Designing a minibinder against an HTH gntR-type domain-containing protein

The target, an HTH gntR-type domain-containing protein from Pseudonocardiaceae, or possibly one domain of it: MAPRGTYRTIADELRRLIERGELSPGEMVPSELALSEQHQVARGTVRSALALLVDEGLIEVVAGQGRRVVGAASPVPTTAYERIAGDLLRRIEAGEFGPDDVLPSEATLMADHAVSRNTVRRAYQRLVDIGAVVVRQGAGAYTSPR

The starting binder, 66 residues long: MSYREHLREFRRFFRRDIAPYFPSPRRRRRAYRVYRRSFERYLLYAPGLSLDSIFARFRAEVRAAQ

Co-folded model of the target and the binder:
């Protein structure tokens, strides 16, 4: 049996493929056997990872066929700054930041994503442009009022 | 337009044009999550598209799925 957390790693990788558009809405996720061989884990571990994604609503079981990516067709991120912006928006929507919580610093995001400061600045600018984030001079970035 | 205003326009659109295809509350909540996620991605990754264009795409997609 793979260690605790291994199925979460597989789930995270698949989630990233879906978010990046490498697995598109309506597309079948690779089979349990294929994923088991790819990740060198027991099929039960793969099944646990897939169950997590089903519970999250990212994929759905299709009887007799496997699992399919859930969703309407939509554009996908094509750059690092778009992926960072998307991750931050998801965290904001999940309630990770209250109205008085400062959003992660440029330095934190640079380290977390292994990107340049300019890339982080572009990610924040995109969120500002859609009105999800505001910058308070001298205090940092915050979620926009709801 | 703020993000909150974008979401208000999306909710109005969804209730009017998409929700009627999902009479079950459970299916409607799932559809809402699916289309809201797609809407967020259009805002983030296709900033040149108008709301009308995005909504037209959603209408076409839901009709094709019936």

The site includes a target loop running from Val70 to Pro77 and a helical surface where hydrophobic Leu89 and Ile130 lie among charged Glu82, Glu93 and Arg126. The binder meets it with three helices, chiefly the second. Every structure and binding effect described here is predicted by computation, not measured. Each trial makes one mutation in the parent sequence, meaning the best binder so far, and is compared with it.

1. Binder Ser38, in helix 2, only grazes the target's Ala72, Ala73 and Ser74. What does S38Y do? Predicted binding is much weaker, and the mutation is dropped. The variant has no reliable pose, so its contacts are unknown, but a plausible reading is that an aromatic ring needs more room than the target loop leaves here.

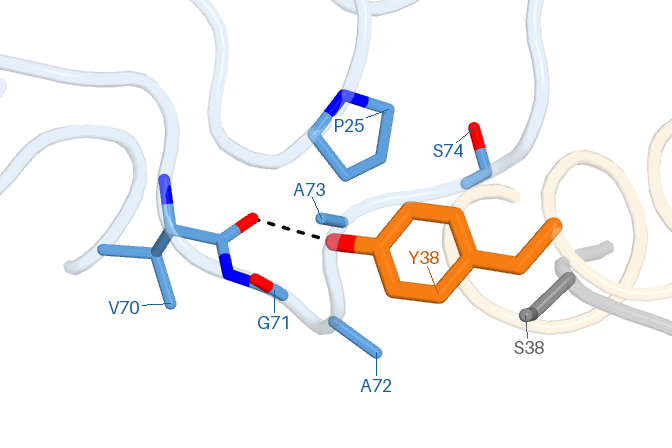
S38Y, with the old side chain in gray, the new one in orange, and target Pro25 and Val70 through Ser74 in blue. Throughout, dashed lines are the polar contacts of just the one model drawn; some don't hold up in repeat predictions, and the text doesn't count them.

2. Binder Arg36, in helix 2, forms a salt bridge with target Glu93. How does R36T fare? Predicted binding is about the same, so the parent sequence stays. The short, uncharged threonine makes no lasting contact with the target, which suggests that this salt bridge adds little on balance.

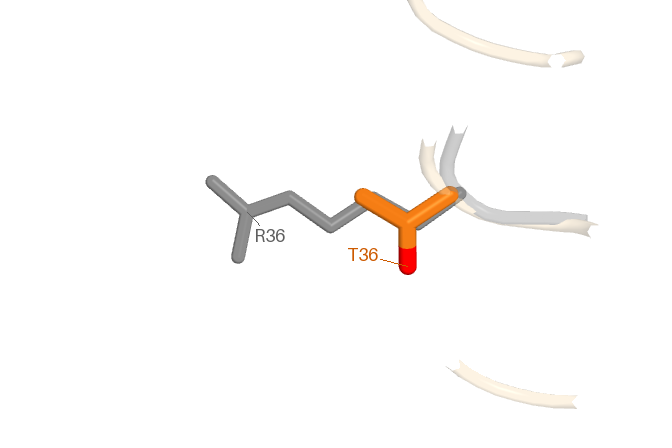
R36T, with the old binder laid onto the new pose and no target residue near enough to draw.

3. What happens when V34W enlarges a helix 2 residue that just brushes the target's Val70 and Gly71? There is little change in predicted binding, and valine is retained. The tryptophan rests against target Pro25. This position apparently has room for a large ring but gains nothing clear from it.

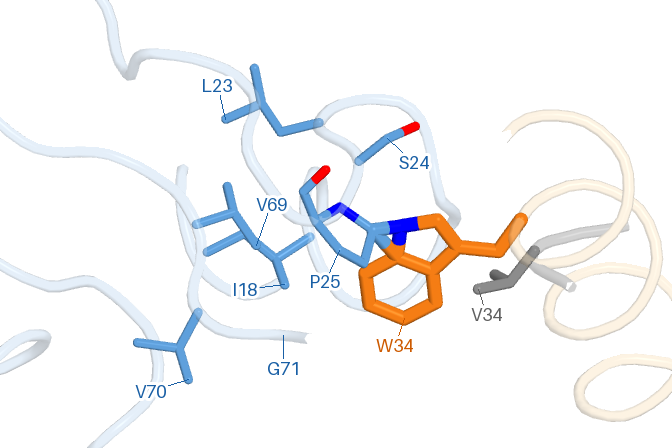
V34W with nearby target residues, including Pro25, Val70 and Gly71.

4. Binder Tyr3, in helix 1, lies against target Leu89, Glu93, Ile130, Gly131 and Ala132. It hydrogen-bonds to that glutamate, and its backbone bonds to the backbone of target Ile130 and Gly131. What follows from Y3D? Predicted binding becomes far weaker, so tyrosine stays. No dependable complex emerges. Aspartate probably fails to cover the hydrophobic patch, and it would bring a negative charge close to target Glu93.

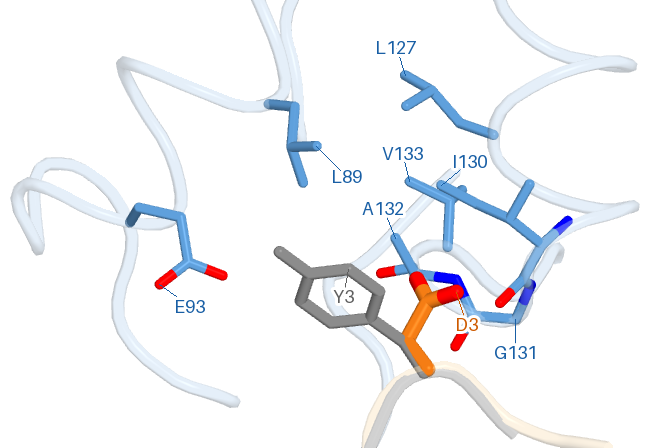
Y3D laid onto the earlier pose, near target Leu89, Glu93, Ile130, Gly131 and Ala132.

5. In helix 2, binder Tyr45 contacts the target's Pro75, Val76, Pro77 and Glu82. What is the effect of Y45F, which removes its hydroxyl? The result is much weaker predicted binding, and the mutation is discarded. The variant cannot be placed with confidence. The hydroxyl may suit the polar surroundings of target Glu82, but the tyrosine shows no hydrogen bond to the target, so the contacts do not explain so large a loss.

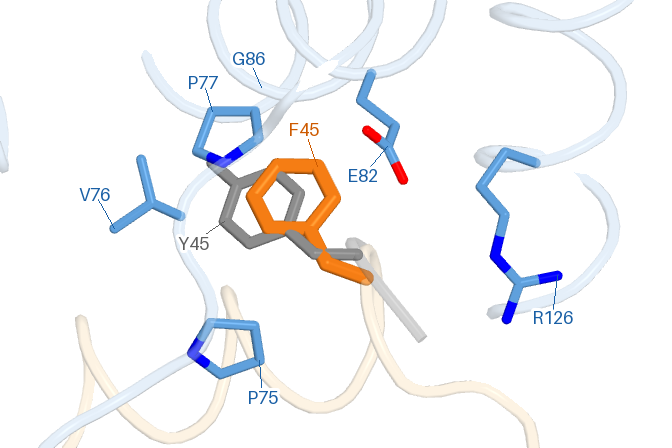
Y45F beside target Pro75, Val76, Pro77 and Glu82.

6. Binder Tyr42, also in helix 2, leans on target Ser74 and Pro75. How does Y42M compare? Its predicted binding is weaker, leaving the parent sequence as it is. The new pose is uncertain. Flat aromatic rings often stack well against proline, and flexible methionine may be a poorer partner for this stretch of the loop.

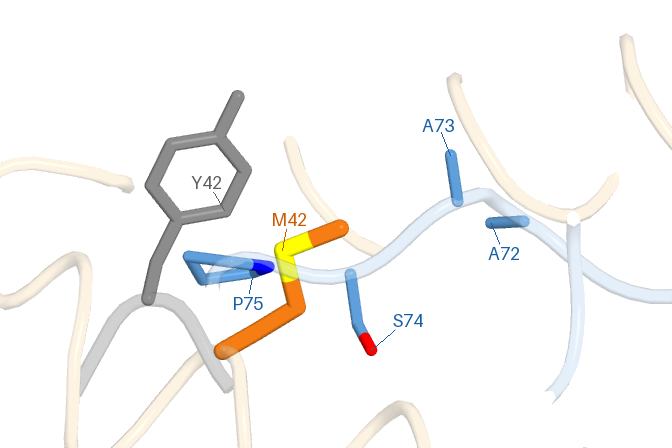
Y42M and the target loop from Ala72 to Pro75.

7. What does S38E do in place of the helix 2 serine that lightly touches target Ala72, Ala73 and Ser74? Binding is predicted to be weaker, and the mutation is not kept. The glutamate hydrogen-bonds to target Ser74, but the pose shifts: binder Arg41 loses its own bond to that serine, and binder Glu61 leaves target Ala72. Accommodating a longer, charged side chain seems to cost more than the new bond returns.

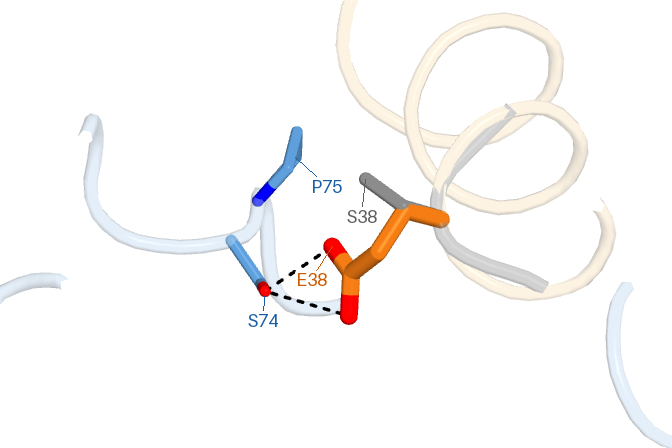
S38E near target Ser74 and Pro75, with the old binder laid onto the new pose.

8. Binder Ala46 sits in the loop after helix 2, against target Pro75. What comes of A46V? Predicted binding is weaker, so alanine remains. Valine touches the same proline, while binder Arg41 loses its hydrogen bond to target Ser74. Farther away, binder Arg27 bonds to the backbone of target Asp55, and binder Arg30 gains a salt bridge with target Glu56 but nears the like charge of target Arg15. The branched side chain may alter how the binder sits, though these mixed changes point to no single cause.

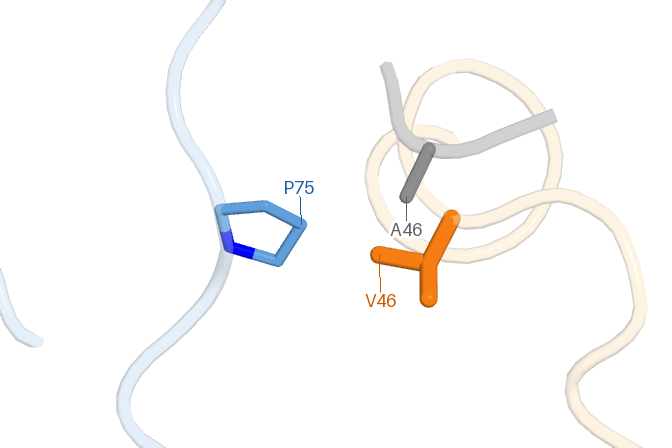
A46V next to target Pro75.

9. Binder Arg37, in helix 2, rests on target Glu19 and lies near the positive charge of target Arg90. How does R37W turn out? Far weaker binding is predicted, and arginine stays. The variant yields no trustworthy pose. Any relief of charge repulsion is perhaps outweighed by the difficulty of fitting a rigid, bulky ring among charged residues.

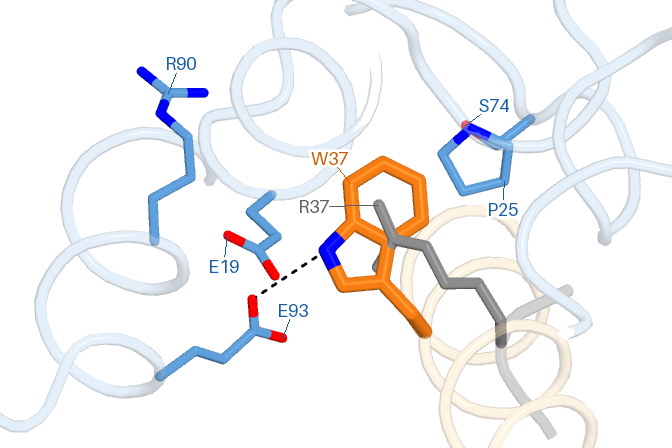
R37W with target Glu19, Pro25, Ser74, Arg90 and Glu93.

10. Binder Arg30, early in helix 2, has no consistent contact with the target. What does R30P bring? Predicted binding holds roughly level, and the mutation is not adopted. The proline meets target Leu58. Proline usually disturbs a helix, so either this stretch tolerates it or the new hydrophobic contact may offset the cost.

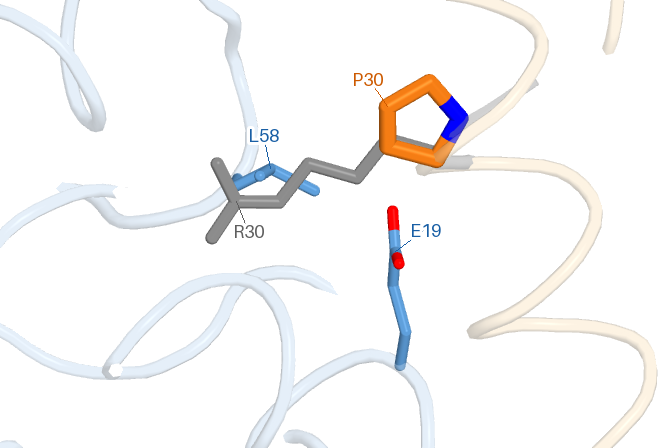
R30P near target Glu19 and Leu58, with the old binder laid onto the new pose.

11. S38A removes the hydroxyl from the helix 2 serine that skims target Ala72, Ala73 and Ser74. What is the result? Predicted binding is stronger, and S38A enters the parent sequence. The alanine settles against target Ala72. Together with the tyrosine and glutamate results, this suggests a tight space suited to a small, nonpolar side chain. Alanine's preference for helices may also help.

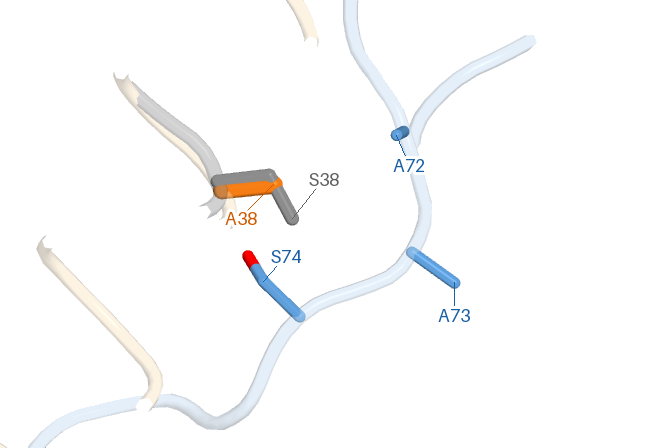
S38A beside target Ala72, Ala73 and Ser74.

12. How does Y45S fare, replacing the helix 2 tyrosine that lies along target Pro75, Val76, Pro77 and Glu82? It makes predicted binding much weaker and is set aside. No convincing bound arrangement appears. Serine offers a hydroxyl without the ring, and phenylalanine a ring without the hydroxyl, so the position seems to need both features of tyrosine.

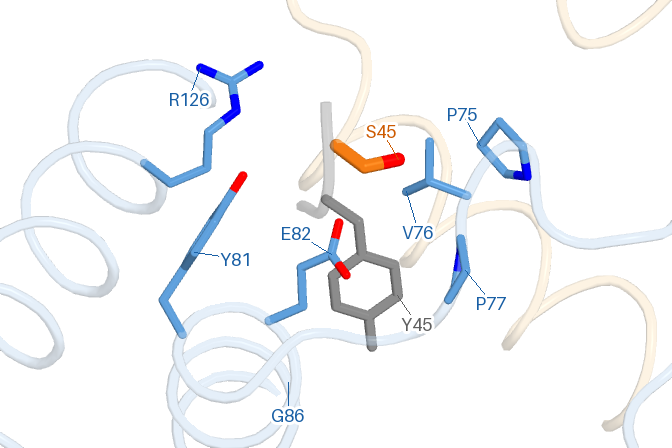
Y45S with nearby target residues, including Pro75, Val76, Pro77 and Glu82.

13. Binder Arg41, in helix 2, now presses on target Glu19 and Ser74, hydrogen-bonding to that serine and to the backbone of target Glu19 and Pro75. What happens with R41A? Binding is predicted to be stronger, so R41A joins S38A in the parent sequence. The alanine fits against target Pro75. Binder Phe22 gains contact with target Val70, and binder Arg27 with target Asp55 and Gly57. Meanwhile binder Val34 leaves target Gly71 and Ala72, and binder Tyr35 also leaves that alanine. The shorter side chain may let the binder settle differently, and arginine's bonds may not have repaid the cost of confining a long, charged group.

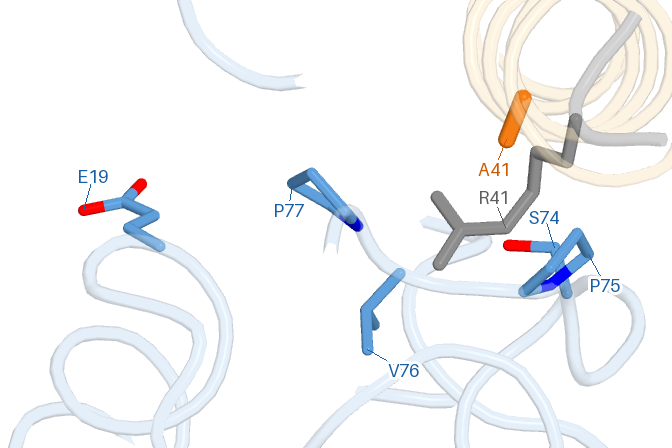
R41A with target Glu19 and Ser74 through Pro77.

14. In helix 1, binder Arg4 lies against target Arg146 and hydrogen-bonds to its backbone. What is the effect of R4F? Predicted binding is essentially unchanged, and arginine is retained. The ring contacts target Ser144 and Arg146, while binder Glu40 parts from target Leu89 and binder Pro47 from target Arg126. The new packing appears to roughly balance the lost bond and contacts.

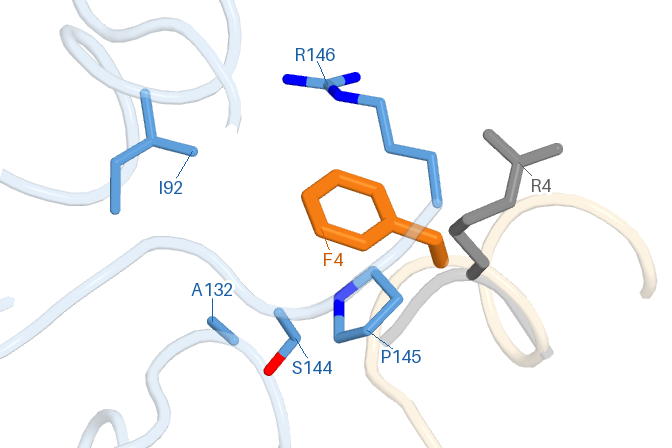
R4F near target Ile92, Ala132, Ser144, Pro145 and Arg146.

15. Binder Glu61, in helix 3, touches target Ala72 and engages target Arg68 through a salt bridge and a hydrogen bond from its own backbone. What does E61S do? Predicted binding is far weaker, so glutamate stays. The variant's placement is unresolved. Serine is short and uncharged, and losing the salt bridge probably deprives helix 3 of an anchor.

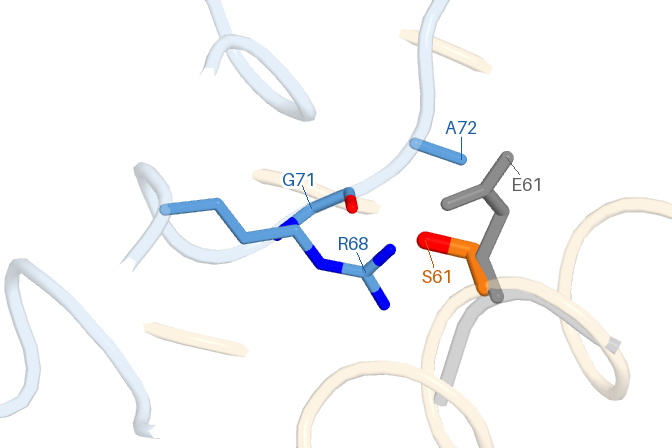
E61S laid onto the earlier pose, with target Arg68, Gly71 and Ala72.

16. Binder Leu44, in helix 2, nestles against target Ala85, Leu89 and Ile130, and its backbone hydrogen-bonds to target Arg126. How does L44W compare? Much weaker predicted binding rules the mutation out. There is no reliable pose to inspect, but tryptophan is likely too large for the hydrophobic space that leucine occupies against the target's helices.

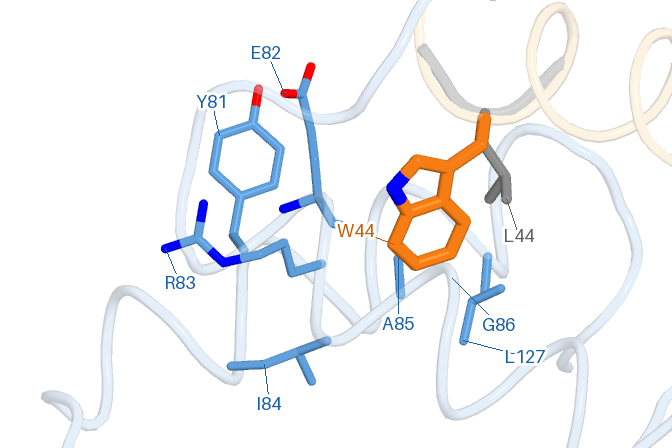
L44W laid onto the earlier pose, with target Tyr81 through Gly86 and Leu127.

17. Binder Glu40, in helix 2, contacts target Leu89 and sits close to target Glu93. What follows from E40I? Predicted binding is stronger, and the parent sequence takes on E40I alongside S38A and R41A. Isoleucine makes only glancing contact with those same target residues. The gain therefore probably comes more from removing repulsion between the glutamates than from new packing.

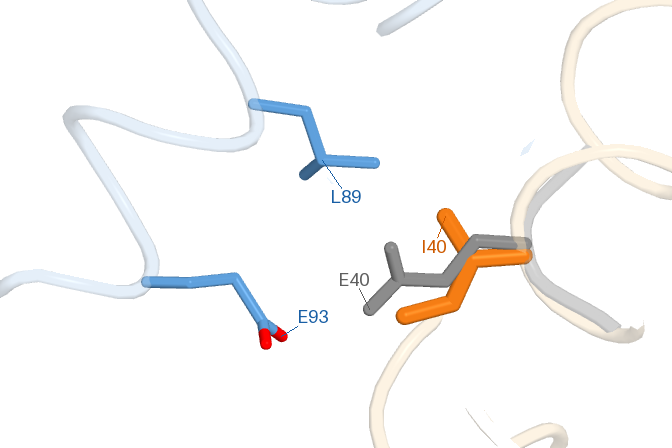
E40I beside target Leu89 and Glu93.

18. What happens when V62A trims a helix 3 residue that only just reaches target Arg68? Predicted binding stays about where it is, and valine is kept. Alanine touches the arginine just as lightly, suggesting that neither side chain contributes much at this edge of the interface.

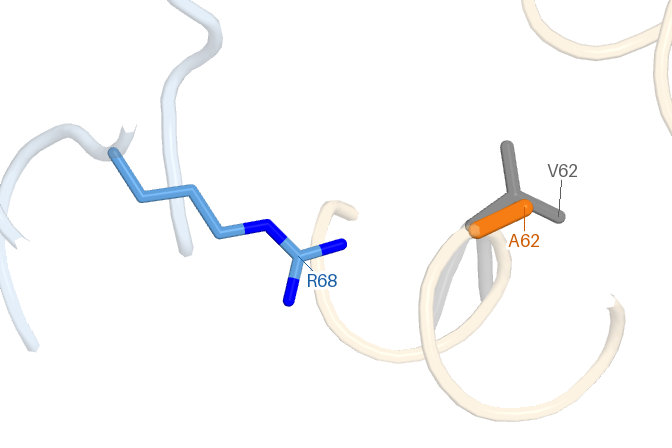
V62A next to target Arg68.

The best design overall carries S38A, E40I and R41A. Its predicted binding is much stronger than that of the starting binder, and its interface is modelled with confidence.

Its sequence: MSYREHLREFRRFFRRDIAPYFPSPRRRRRAYRVYRRAFIAYLLYAPGLSLDSIFARFRAEVRAAQ

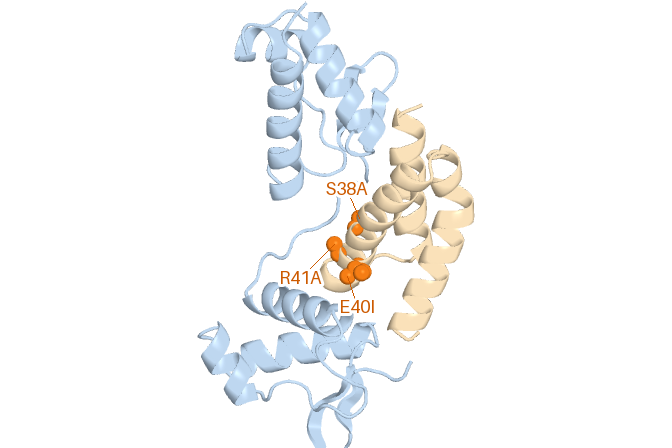
The whole final complex, with the target in pale blue, the binder in pale orange, and the side chains from S38A, E40I and R41A as orange spheres.

The predictions favor a binder that holds both the target's hydrophobic helical patch and its loop from Val70 to Pro77. At the patch around target Leu89, they favor tyrosine at binder position 3 and a medium-sized hydrophobic side chain, leucine, at 44. Along the loop, near target Pro75, they favor tyrosines at binder positions 42 and 45, with the hydroxyl retained at 45. A glutamate at binder position 61 supplies the partner for target Arg68.

Around these apparent anchors, small side chains do best beside the loop, with alanine preferred among the residues tried at binder positions 38, 41 and 46. At binder position 40, near target Glu93, uncharged isoleucine is favored over glutamate. Binder positions 4, 30, 34, 36 and 62 each tolerate the one substitution tried, without clear gain.

The predictions argue against acidic residues facing target Glu93, large rings at binder positions 37, 38 and 44, and giving up the anchoring tyrosines or the charge at binder position 61. They also give no reason to prize every polar contact: against this loop, a compact fit appears to matter more than hydrogen bonds made by long, charged side chains.